# Mutations in a minibinder designed against a Hyphomicrobiales glycosyltransferase

The target is a glycosyltransferase from Hyphomicrobiales, annotated as involved in cell wall biosynthesis; the sequence used may be just one domain of it. The site is a surface where strands meet helices and adjoining loops, and the binder is a 93-residue miniprotein.

Target sequence: MKKNICFIIDHLGVGGVQEYLLNYVKFSSSNTNFTIVSIFGSDIYSTRLRAAGANVVFLTGRPYNYGTVVDPRTFWAFLTFYRRNHEVFDFIHLKLFAAFAYASLLMLWRLPNVSAGIDCNRSQLPFPIRALFWIFGRHYKRFYMNRIIWNDYKGYGFRSDRLRDQPNPITRRQSDTPKRFSARHAFLSVGRGIAQKGHAEAVAFFNVLKPMLDNDACLIIVGDGPAIDELKVQTAARSETGVLFAGSVADYDDWLMGSSGLIRMAFGEDTNSVMRECLLAGKIVASTLEGPNSVELAEQQVIVPIDRENLQDSAKRFANEVRAFSANRAMRLSQYAERRWPQADVFKVYD

Starting binder: MEKLTKEEILFYLENILGLDVEVLDEDDDSLKGRVRKEGFPKAVNAIITYQSGEVSAEIKNKDGEYVDTIVRFSTKKGLDKINKVLLEHMIED

Computed backbone of the complex, before any changes:
């Protein structure tokens, strides 16, 4: 007997949540039908989601703007979709911020088959979303969040009987057409173009690092958003060489597999899927230490720590590790990641 | 539950429900078309998706903007409900 699952998400542009969704659809059993509802029209995932067997619906063609709030026309489309279709689905699962806001406006009707996924620490939630979650959270059927962040949320009066583990499994990335770079060392900084993802900080670190690698290095910024737009202007004004802007890319695996490694300076984010997938791919990682998992990885010499207060010493350590990096080191990183993090077969969590 | 194939869905829409479907674009699991019925003043632009035992009709206006969506099981009962929604949008005022 097949389950009918609906995901309602703000947009299908670049993001870890969207990648999680694609993997969930790809690796779920044939025992599940998926409908993916994108509130906004920003899109790089719909073709792949459809190829994996999901039905994909867009409620508007308008692009997503970070921090987007209730728009009456878009809310009406959300309401129309919900009223027409909610009874077909065994579960409706909300992702990201606009979905929470719109569903909260409907909580007066007590929506028993609606659950929500939380993909970040409490400090990373915008205040309006935290407030809605605190006020209306007890009306959702279930909250799915990685067990490691449960303690961040227990102080908000959550009932433990409504929490469910949402493991964040990783997949091994592969490419037949990896990107080629003119520089010997090509590093990525990956994420939405918001200040919290630390792209400006990665550029600052790279500028210190580059001379230590004989200026034979580049940094590729993968993503879009206002912080990246500002960074483009700043780097052009400063004539900073070796910093490249890829935008939001559909061929992410080609960029990852062609790269030498990752520079990650996100604020308040312990680890993420990009970091873990880089390690699984045998790529060197430099990262700030934002929580207990990143501290453990640094202690195990799996990542090279960046100290925000001392970029010079951090860059010197990373340059030494880059120069010494070998195929044997890459294999050890990949084996560590494979043992450390759950694989795709844990995608049976939504009930 | 009886599931209908793509061919059975199209046959049912056109021959049982009396819809005139002008196909504008098509791929493995969906079609985009203008849908009419004799006696109704308006055509409806729709994307009909059929996969994995589900059928949906996404209705858009002439500017390509979202108007409505109905998702049902790919059964005769489900197609009857989809038809009802399509006809609602074929009526002006």
């Amino acid at each position: 007997m097949k389950k009918n699952i609906c995901f309602i998400i703000d947009h299908l542009g670049v993001g870890g949540v969207q990648e999680y969704l694609l993997n969930y659809v790809k690796f779920s059993s044939s025992n599940t039908n998926f409908t993916i509802v994108s509130i906004f029209g920003s899109d790089i995932y719909s073709t792949r989601l459809r190829a994996a067997g999901a039905n994909v619906v867009f409620l508007t063609g308008r692009p997503y703007n970070y921090g987007t709030v209730v728009d009456p026309r878009t809310f009406w489309a959300f309401l129309t979709f919900y009223r027409r279709n909610h009874e077909v689905f065994d579960f409706i699962h909300l992702k990201l911020f606009a979905a929470f806001a719109y569903a909260s406006l409907l909580m007066l009707w007590r929506l028993p088959n609606v659950s929500a996924g939380i993909d970040c620490n409490r400090s990373q939630l915008p205040f309006p979303i935290r407030a809605l979650f605190w006020i209306f959270g007890r009306h959702y059927k279930r909250f799915y969040m990685n067990r490691i962040i449960w303690n961040d949320y227990k102080g908000y009066g959550f009932r433990s009987d409504r929490l469910r583990d949402q493991p964040n499994p990783i997949t091994r990335r592969q490419s037949d057409t990896p990107k080629r770079f003119s520089a010997r060392h090509a590093f990525l900084s990956v994420g939405r173009g918001i200040a919290q993802k630390g792209h400006a900080e990665a550029v600052a670190f790279f500028n210190v690092l580059k001379p230590m690698l004989d200026n034979d290095a580049c940094l590729i910024i993968v993503g879009d958003g206002p912080a990246i737009d500002e960074l483009k202007v700043q780097t052009a004004a400063r004539s900073e060489t070796g910093v490249l802007f890829a935008g939001s890319v559909a061929d992410y695996d080609d960029w990852l597999m062609g790269s030498s490694g990752l520079i990650r300076m996100a604020f308040g984010e312990d680890t993420n899927s990009v970091m873990r997938e880089c390690l699984l791919a045998g790529k060197i990682v430099a990262s700030t230490l934002e929580g207990p998992n990143s501290v453990e990885l640094a202690e195990q010499q799996v990542i090279v720590p960046i100290d925000r207060e001392n970029l010079q010493d951090s860059a010197k350590r990373f340059a030494n590790e880059v120069r010494a990096f070998s195929a044997n080191r890459a294999m050890r990183l990949s084996q560590y990641a494979e043992r450390r993090w759950p694989q795709a077969d844990v995608f049976k969590v939504y009930d | 539950m009886e599931k209908l194939t793509k061919e059975e869905i199209l046959f049912y829409l056109e021959n049982i429900l009396g819809l005139d479907v002008e196909v504008l674009d098509e791929d493995d699991d969906s079609l985009k078309g203008r849908v009419r019925k004799e006696g109704f003043p308006k055509a409806v632009n729709a994307i009909i998706t059929y996969q994995s035992g589900e059928v949906s009709a996404e209705i858009k206006n002439k500017d390509g903007e979202y108007v409505d969506t109905i998702v049902r099981f790919s059964t005769k009962k489900g197609l009857d409900k989809i038809n009802k929604v399509l006809l609602e949008h074929m009526i002006e005022d």

Every structure and every effect on binding described here is a computational prediction, not a measurement.

The site includes the target's strand from Asn55 to Phe58, the neighboring Asn4, Asn33 and Thr35, and a helical face bearing Phe81, Arg84, Asn85 and Val88. The starting binder meets it largely through strand 5, which includes Asp68 to Phe73, with further contacts from strand 4, loops and helix 2. A script chooses the mutations, and each mutant is compared with the parent, meaning the best design up to that point.

## Glu58→Tyr

Glu58→Tyr is predicted to impair binding. In the parent, Glu58 on binder strand 4 only grazes the target's Val57 and Phe58. An aromatic ring might seem a good partner for these hydrophobic residues, but the mutant has no reliable modelled pose. The ring may be too bulky, although such faint original contacts do not establish a cause. Glu58 stays.

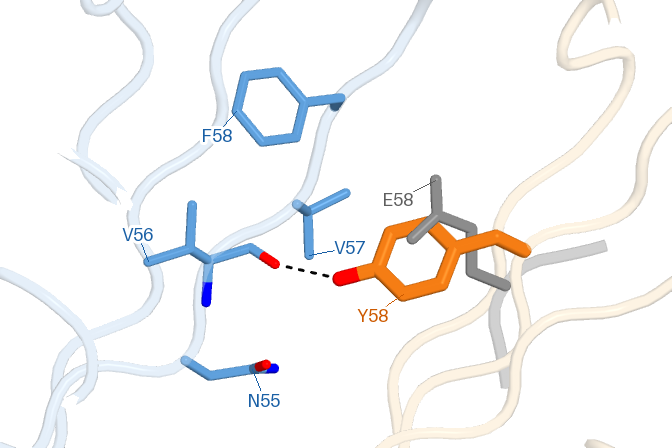
Glu58→Tyr near target Asn55, Val56, Val57 and Phe58, with the old side chain gray, the new one orange and target residues blue, as in all the close-ups. Dashes in these pictures mark polar contacts in a single prediction; some don't hold up in repeat predictions, and the text doesn't count them.

## Arg72→Glu

With Arg72→Glu, predicted affinity is far lower. Arg72, on binder strand 5, hydrogen-bonds to the backbone of target Arg84, forms a salt bridge with Glu87 and lies against Val88. The mutant cannot be placed with confidence. Glutamate is shorter, cannot donate that hydrogen bond and would bring a negative charge toward Glu87, all of which could contribute. The parent keeps its arginine.

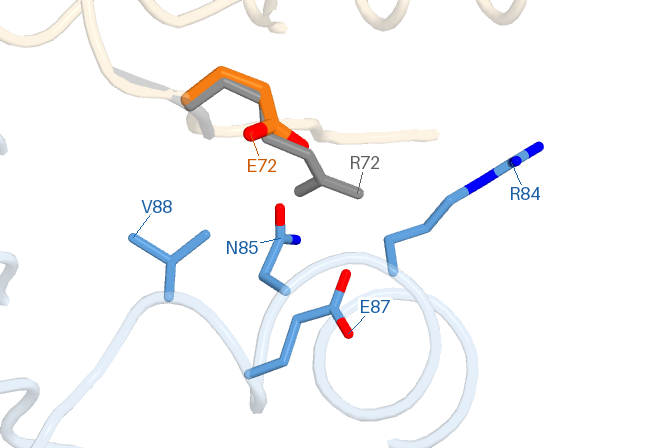
Arg72→Glu, superposed on the parent, with target Arg84, Asn85, Glu87 and Val88.

## Glu54→Gln and Asp68→Val

The mutant carrying Glu54→Gln and Asp68→Val underperforms in silico. On binder strand 4, Glu54 scarcely reaches the target's Asn4 and Thr35, whereas glutamine forms a hydrogen bond with Thr35. On strand 5, valine gives up the salt bridge and packing that Asp68 makes with target Arg84, leaving only marginal contact. Binder Arg72 also loses its packing against Val88. The lost charge pair plausibly outweighs the new hydrogen bond, but this mutant cannot separate the two effects. Neither mutation is kept.

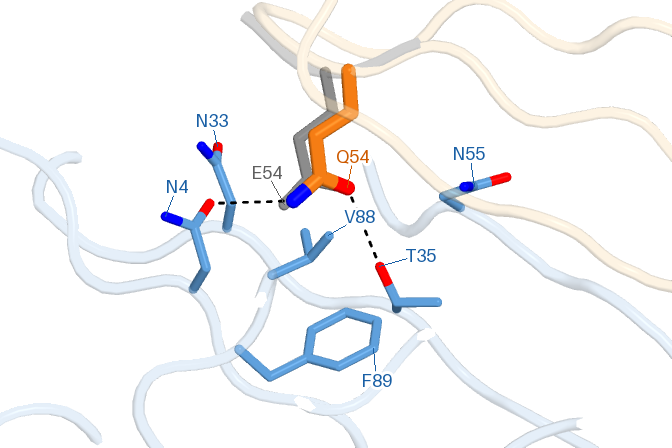
Glu54→Gln with nearby target residues, including Asn4, Asn33, Thr35 and Asn55.

## Asn45→Ser and Glu54→Phe

Together, Asn45→Ser and Glu54→Phe are predicted to improve binding. Position 45, on binder strand 3, has no persistent target contact with either side chain. Phe54 replaces the glutamate's glancing contacts with packing against the target's Asn4, Asn33, Asn55 and Val88. A broad ring can cover both asparagine amides and a valine side chain, so Phe54 is the likelier source of the gain, though it is not tested alone. This mutant becomes the parent.

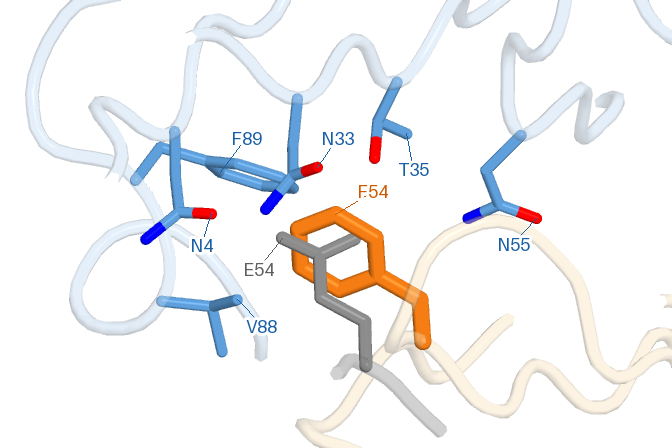
Glu54→Phe among target Asn4, Asn33, Thr35, Asn55, Val88 and Phe89.

## Asp27→Glu and Thr49→Tyr

Predicted affinity is higher with Asp27→Glu and Thr49→Tyr. Neither original residue engages the target consistently, and Glu27 on binder strand 1 remains uninvolved. Tyr49 on strand 3, however, reaches target Arg50, packing against it and forming a hydrogen bond. Tyrosine suits an arginine partner because it offers both a flat ring and a hydroxyl. This contact may account for the gain, even as binder Glu58 loses packing against Val57, but the mutations are not separated. Both are carried forward.

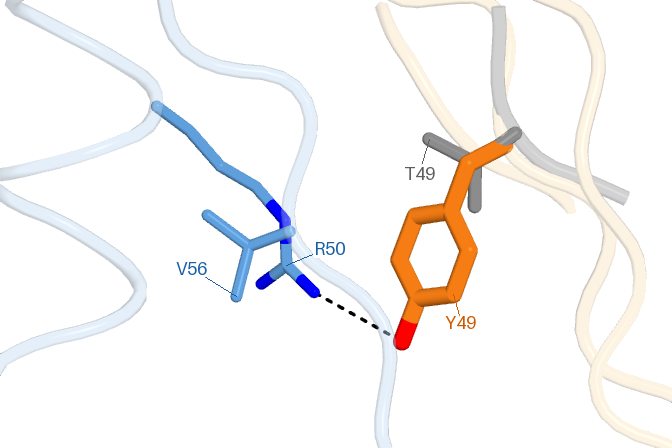
Thr49→Tyr beside target Arg50 and Val56.

## Val71→Gln and Phe73→Ile

Combining Val71→Gln with Phe73→Ile is predicted to be very harmful. Both positions lie on binder strand 5. In the parent, Val71 nestles against the target's Val57, Phe81 and Phe89 while its backbone hydrogen-bonds to Asn85, and Phe73 rests on Asn4 and Val88. No trustworthy pose emerges for the mutant. Glutamine would put a polar amide into a hydrophobic patch, and isoleucine lacks the ring's reach and flat shape. Either could be responsible, and both are discarded.

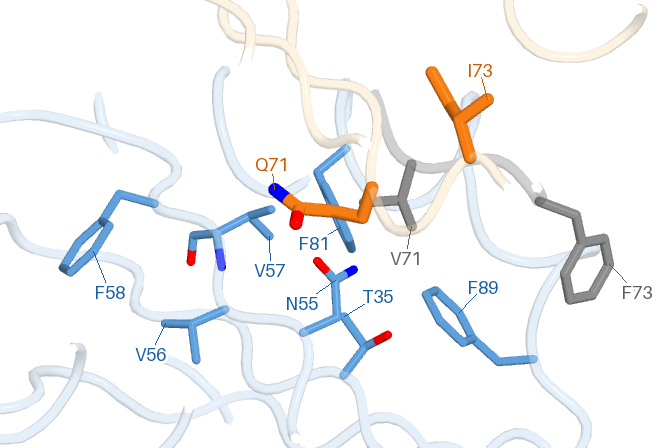
Val71→Gln and Phe73→Ile, superposed on the parent, with target residues including Val57, Phe81 and Phe89.

## Phe73→Trp

The Phe73→Trp mutant underperforms by a wide margin in silico. Tryptophan keeps the aromatic character of the binder residue that packs against target Asn4 and Val88, yet the model finds no dependable arrangement of the complex. Aromaticity alone therefore seems insufficient, and the space may fit a phenyl ring more closely than the larger indole. Phe73 is retained.

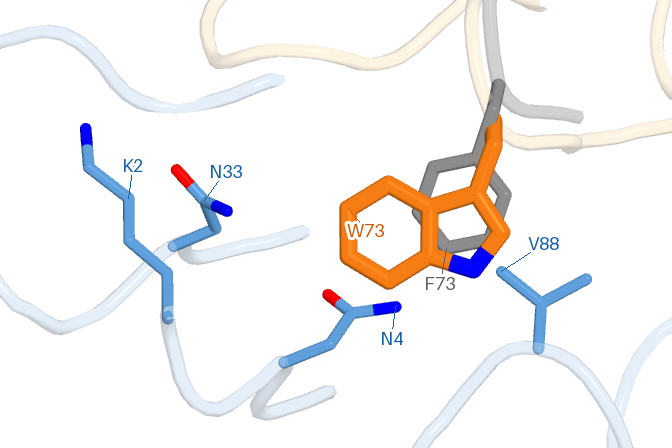
Phe73→Trp near target Lys2, Asn4, Asn33 and Val88.

## Gly33→Leu

Gly33→Leu is predicted to be helpful. This position on binder strand 2 makes no lasting contact with the target before or after the mutation. Elsewhere, binder Ser52 gains packing against target Asn55 and loses a hydrogen bond to the Gly53 backbone, while binder Gln51 stops packing against Arg50. These shifts do not clearly explain the result. Leucine generally suits a strand better than glycine does, so it may steady the binder's fold. The mutant becomes the new parent.

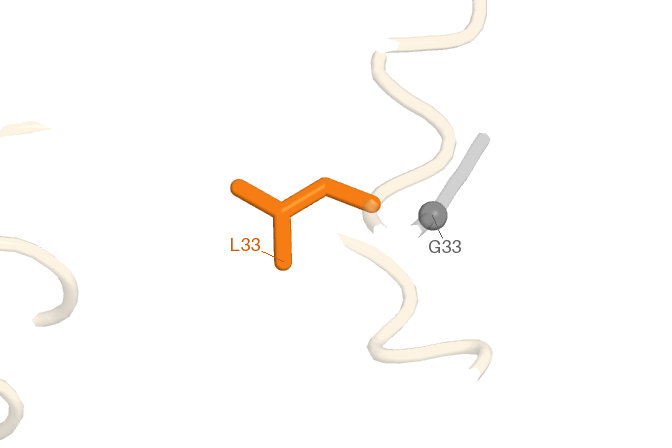
Gly33→Leu in the binder, with no target residue close enough to be drawn.

## Ser52→Tyr

Ser52→Tyr is predicted to be harmless, leaving binding about the same. Serine in this binder loop packs against target Asn55. Tyrosine instead hydrogen-bonds to the backbone of Arg50 and lies against Arg50, Gly53 and Ala54. The new contacts may merely compensate for the old one, and a larger footprint brings no evident advantage here. The parent keeps Ser52.

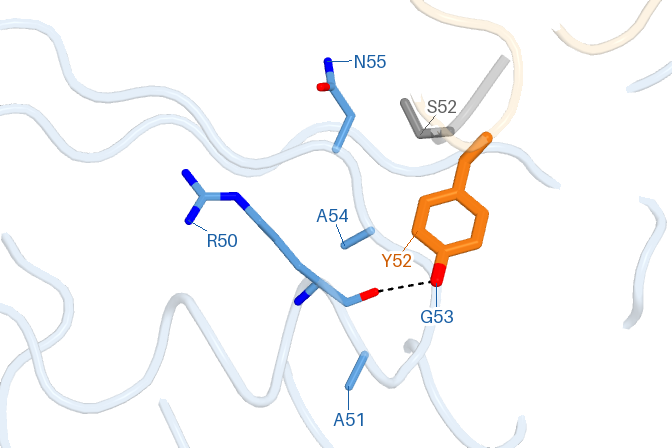
Ser52→Tyr with target Arg50, Ala51, Gly53, Ala54 and Asn55.

## Ser56→Tyr

Ser56→Tyr is predicted to impair binding severely. Ser56, on binder strand 4, hydrogen-bonds to target Asn55, and with tyrosine in its place the binder's position becomes uncertain. Both residues have a hydroxyl, but tyrosine holds it much farther from the backbone. The ring probably crowds a close approach that serine allows. The mutation is dropped.

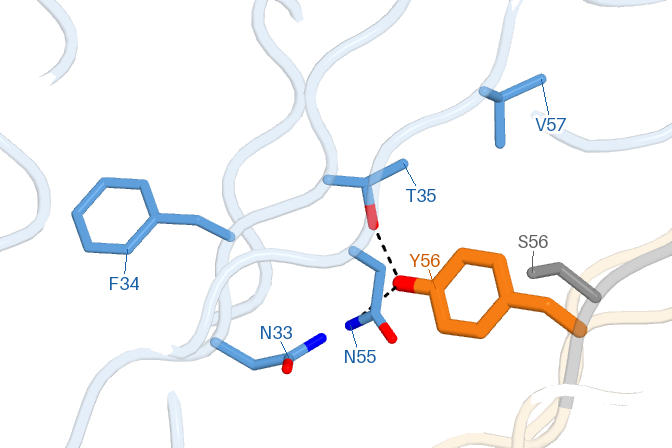
Ser56→Tyr near target Asn33, Phe34, Thr35, Asn55 and Val57.

## Val71→Arg and Val85→Gln

Predicted affinity is much lower for Val71→Arg with Val85→Gln. Binder Val71 normally occupies the patch formed by target Val57, Phe81 and Phe89, and Val85 on binder helix 2 packs against target Arg84. The mutant yields no convincing pose. A long, charged arginine is a poor match for that patch, consistent with the earlier mutant containing Gln71. In both cases a second mutation is present, so the role of position 71 remains an inference. Both valines stay.

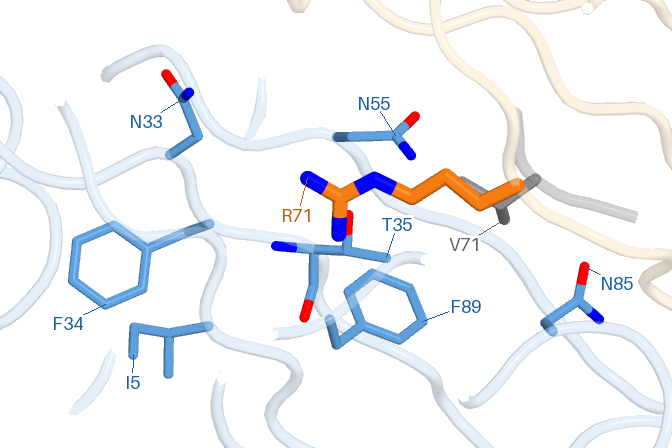
Val71→Arg, superposed on the parent, with target residues including Thr35, Asn55, Asn85 and Phe89.

## Asp68→Gln

Asp68→Gln underperforms in silico. Binder Asp68 packs against target Arg84 and forms a salt bridge with it, whereas the neutral glutamine only brushes Thr80 and Arg84. This mutant isolates the position and agrees with the earlier one containing Val68. Neither a polar nor a hydrophobic replacement preserves the interaction, which suggests that the negative charge matters. Asp68 is kept.

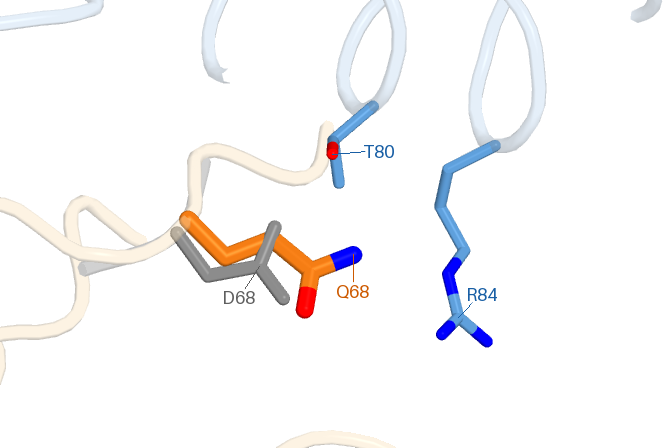
Asp68→Gln beside target Thr80 and Arg84.

## Glu65→Asp and Thr69→Asp

The pair Glu65→Asp and Thr69→Asp is predicted to be strongly harmful. Glu65, in a binder loop, makes only slight contact with target Arg73. Thr69 on strand 5 is much more involved: it packs against the target's Val57, Leu59 and Phe81, hydrogen-bonds to the Phe58 backbone and uses its own backbone to bond with Asn85. The mutant's pose is not confidently defined. A carboxylate among those hydrophobic side chains is the more plausible cause, although the mutations are not tested separately. Neither is adopted.

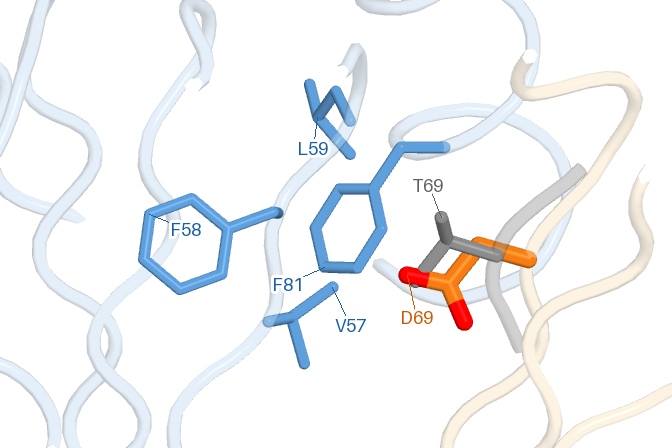
Thr69→Asp near target Val57, Phe58, Leu59 and Phe81.

## The final design

The best design is the parent established by Gly33→Leu, which also carries Asp27→Glu, Asn45→Ser, Thr49→Tyr and Glu54→Phe. It far outperforms the starting binder in silico, and its interface is predicted with confidence.

Final binder: MEKLTKEEILFYLENILGLDVEVLDEEDDSLKLRVRKEGFPKAVSAIIYYQSGFVSAEIKNKDGEYVDTIVRFSTKKGLDKINKVLLEHMIED

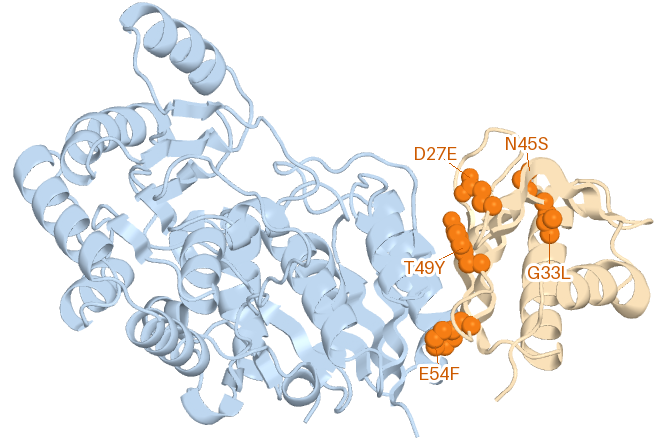
The whole final complex, with the target pale blue, the binder pale orange and side chains that differ from the start shown as orange spheres.

## What the target wants from a binder

The predictions favor an interface centered on binder strand 5. Thr69 and Val71 supply compact side chains for the target's hydrophobic patch of Val57, Leu59, Phe81 and Phe89, along with backbone hydrogen bonds to Asn85. Position 68 appears to need an acid facing target Arg84, which binder Glu88 also pairs with. Arginine at 72 provides hydrogen bonds to the Arg84 backbone and Asn85, and phenylalanine at 73 fits against Asn4 and Val88.

Around this center, the favored designs keep a small hydroxyl side chain at 56 for target Asn55. They also add Phe54 over Asn33, Asn55 and Val88, and Tyr49 against Arg50, though each arrives with a companion mutation. Away from the interface, leucine is preferred to glycine at binder position 33.

The predictions argue against neutralizing Asp68, reversing the charge at 72, and placing tyrosine at 56 or 58 or tryptophan at 73. They also suggest, from paired mutations only, avoiding a charge at 69 and long polar or charged side chains at 71.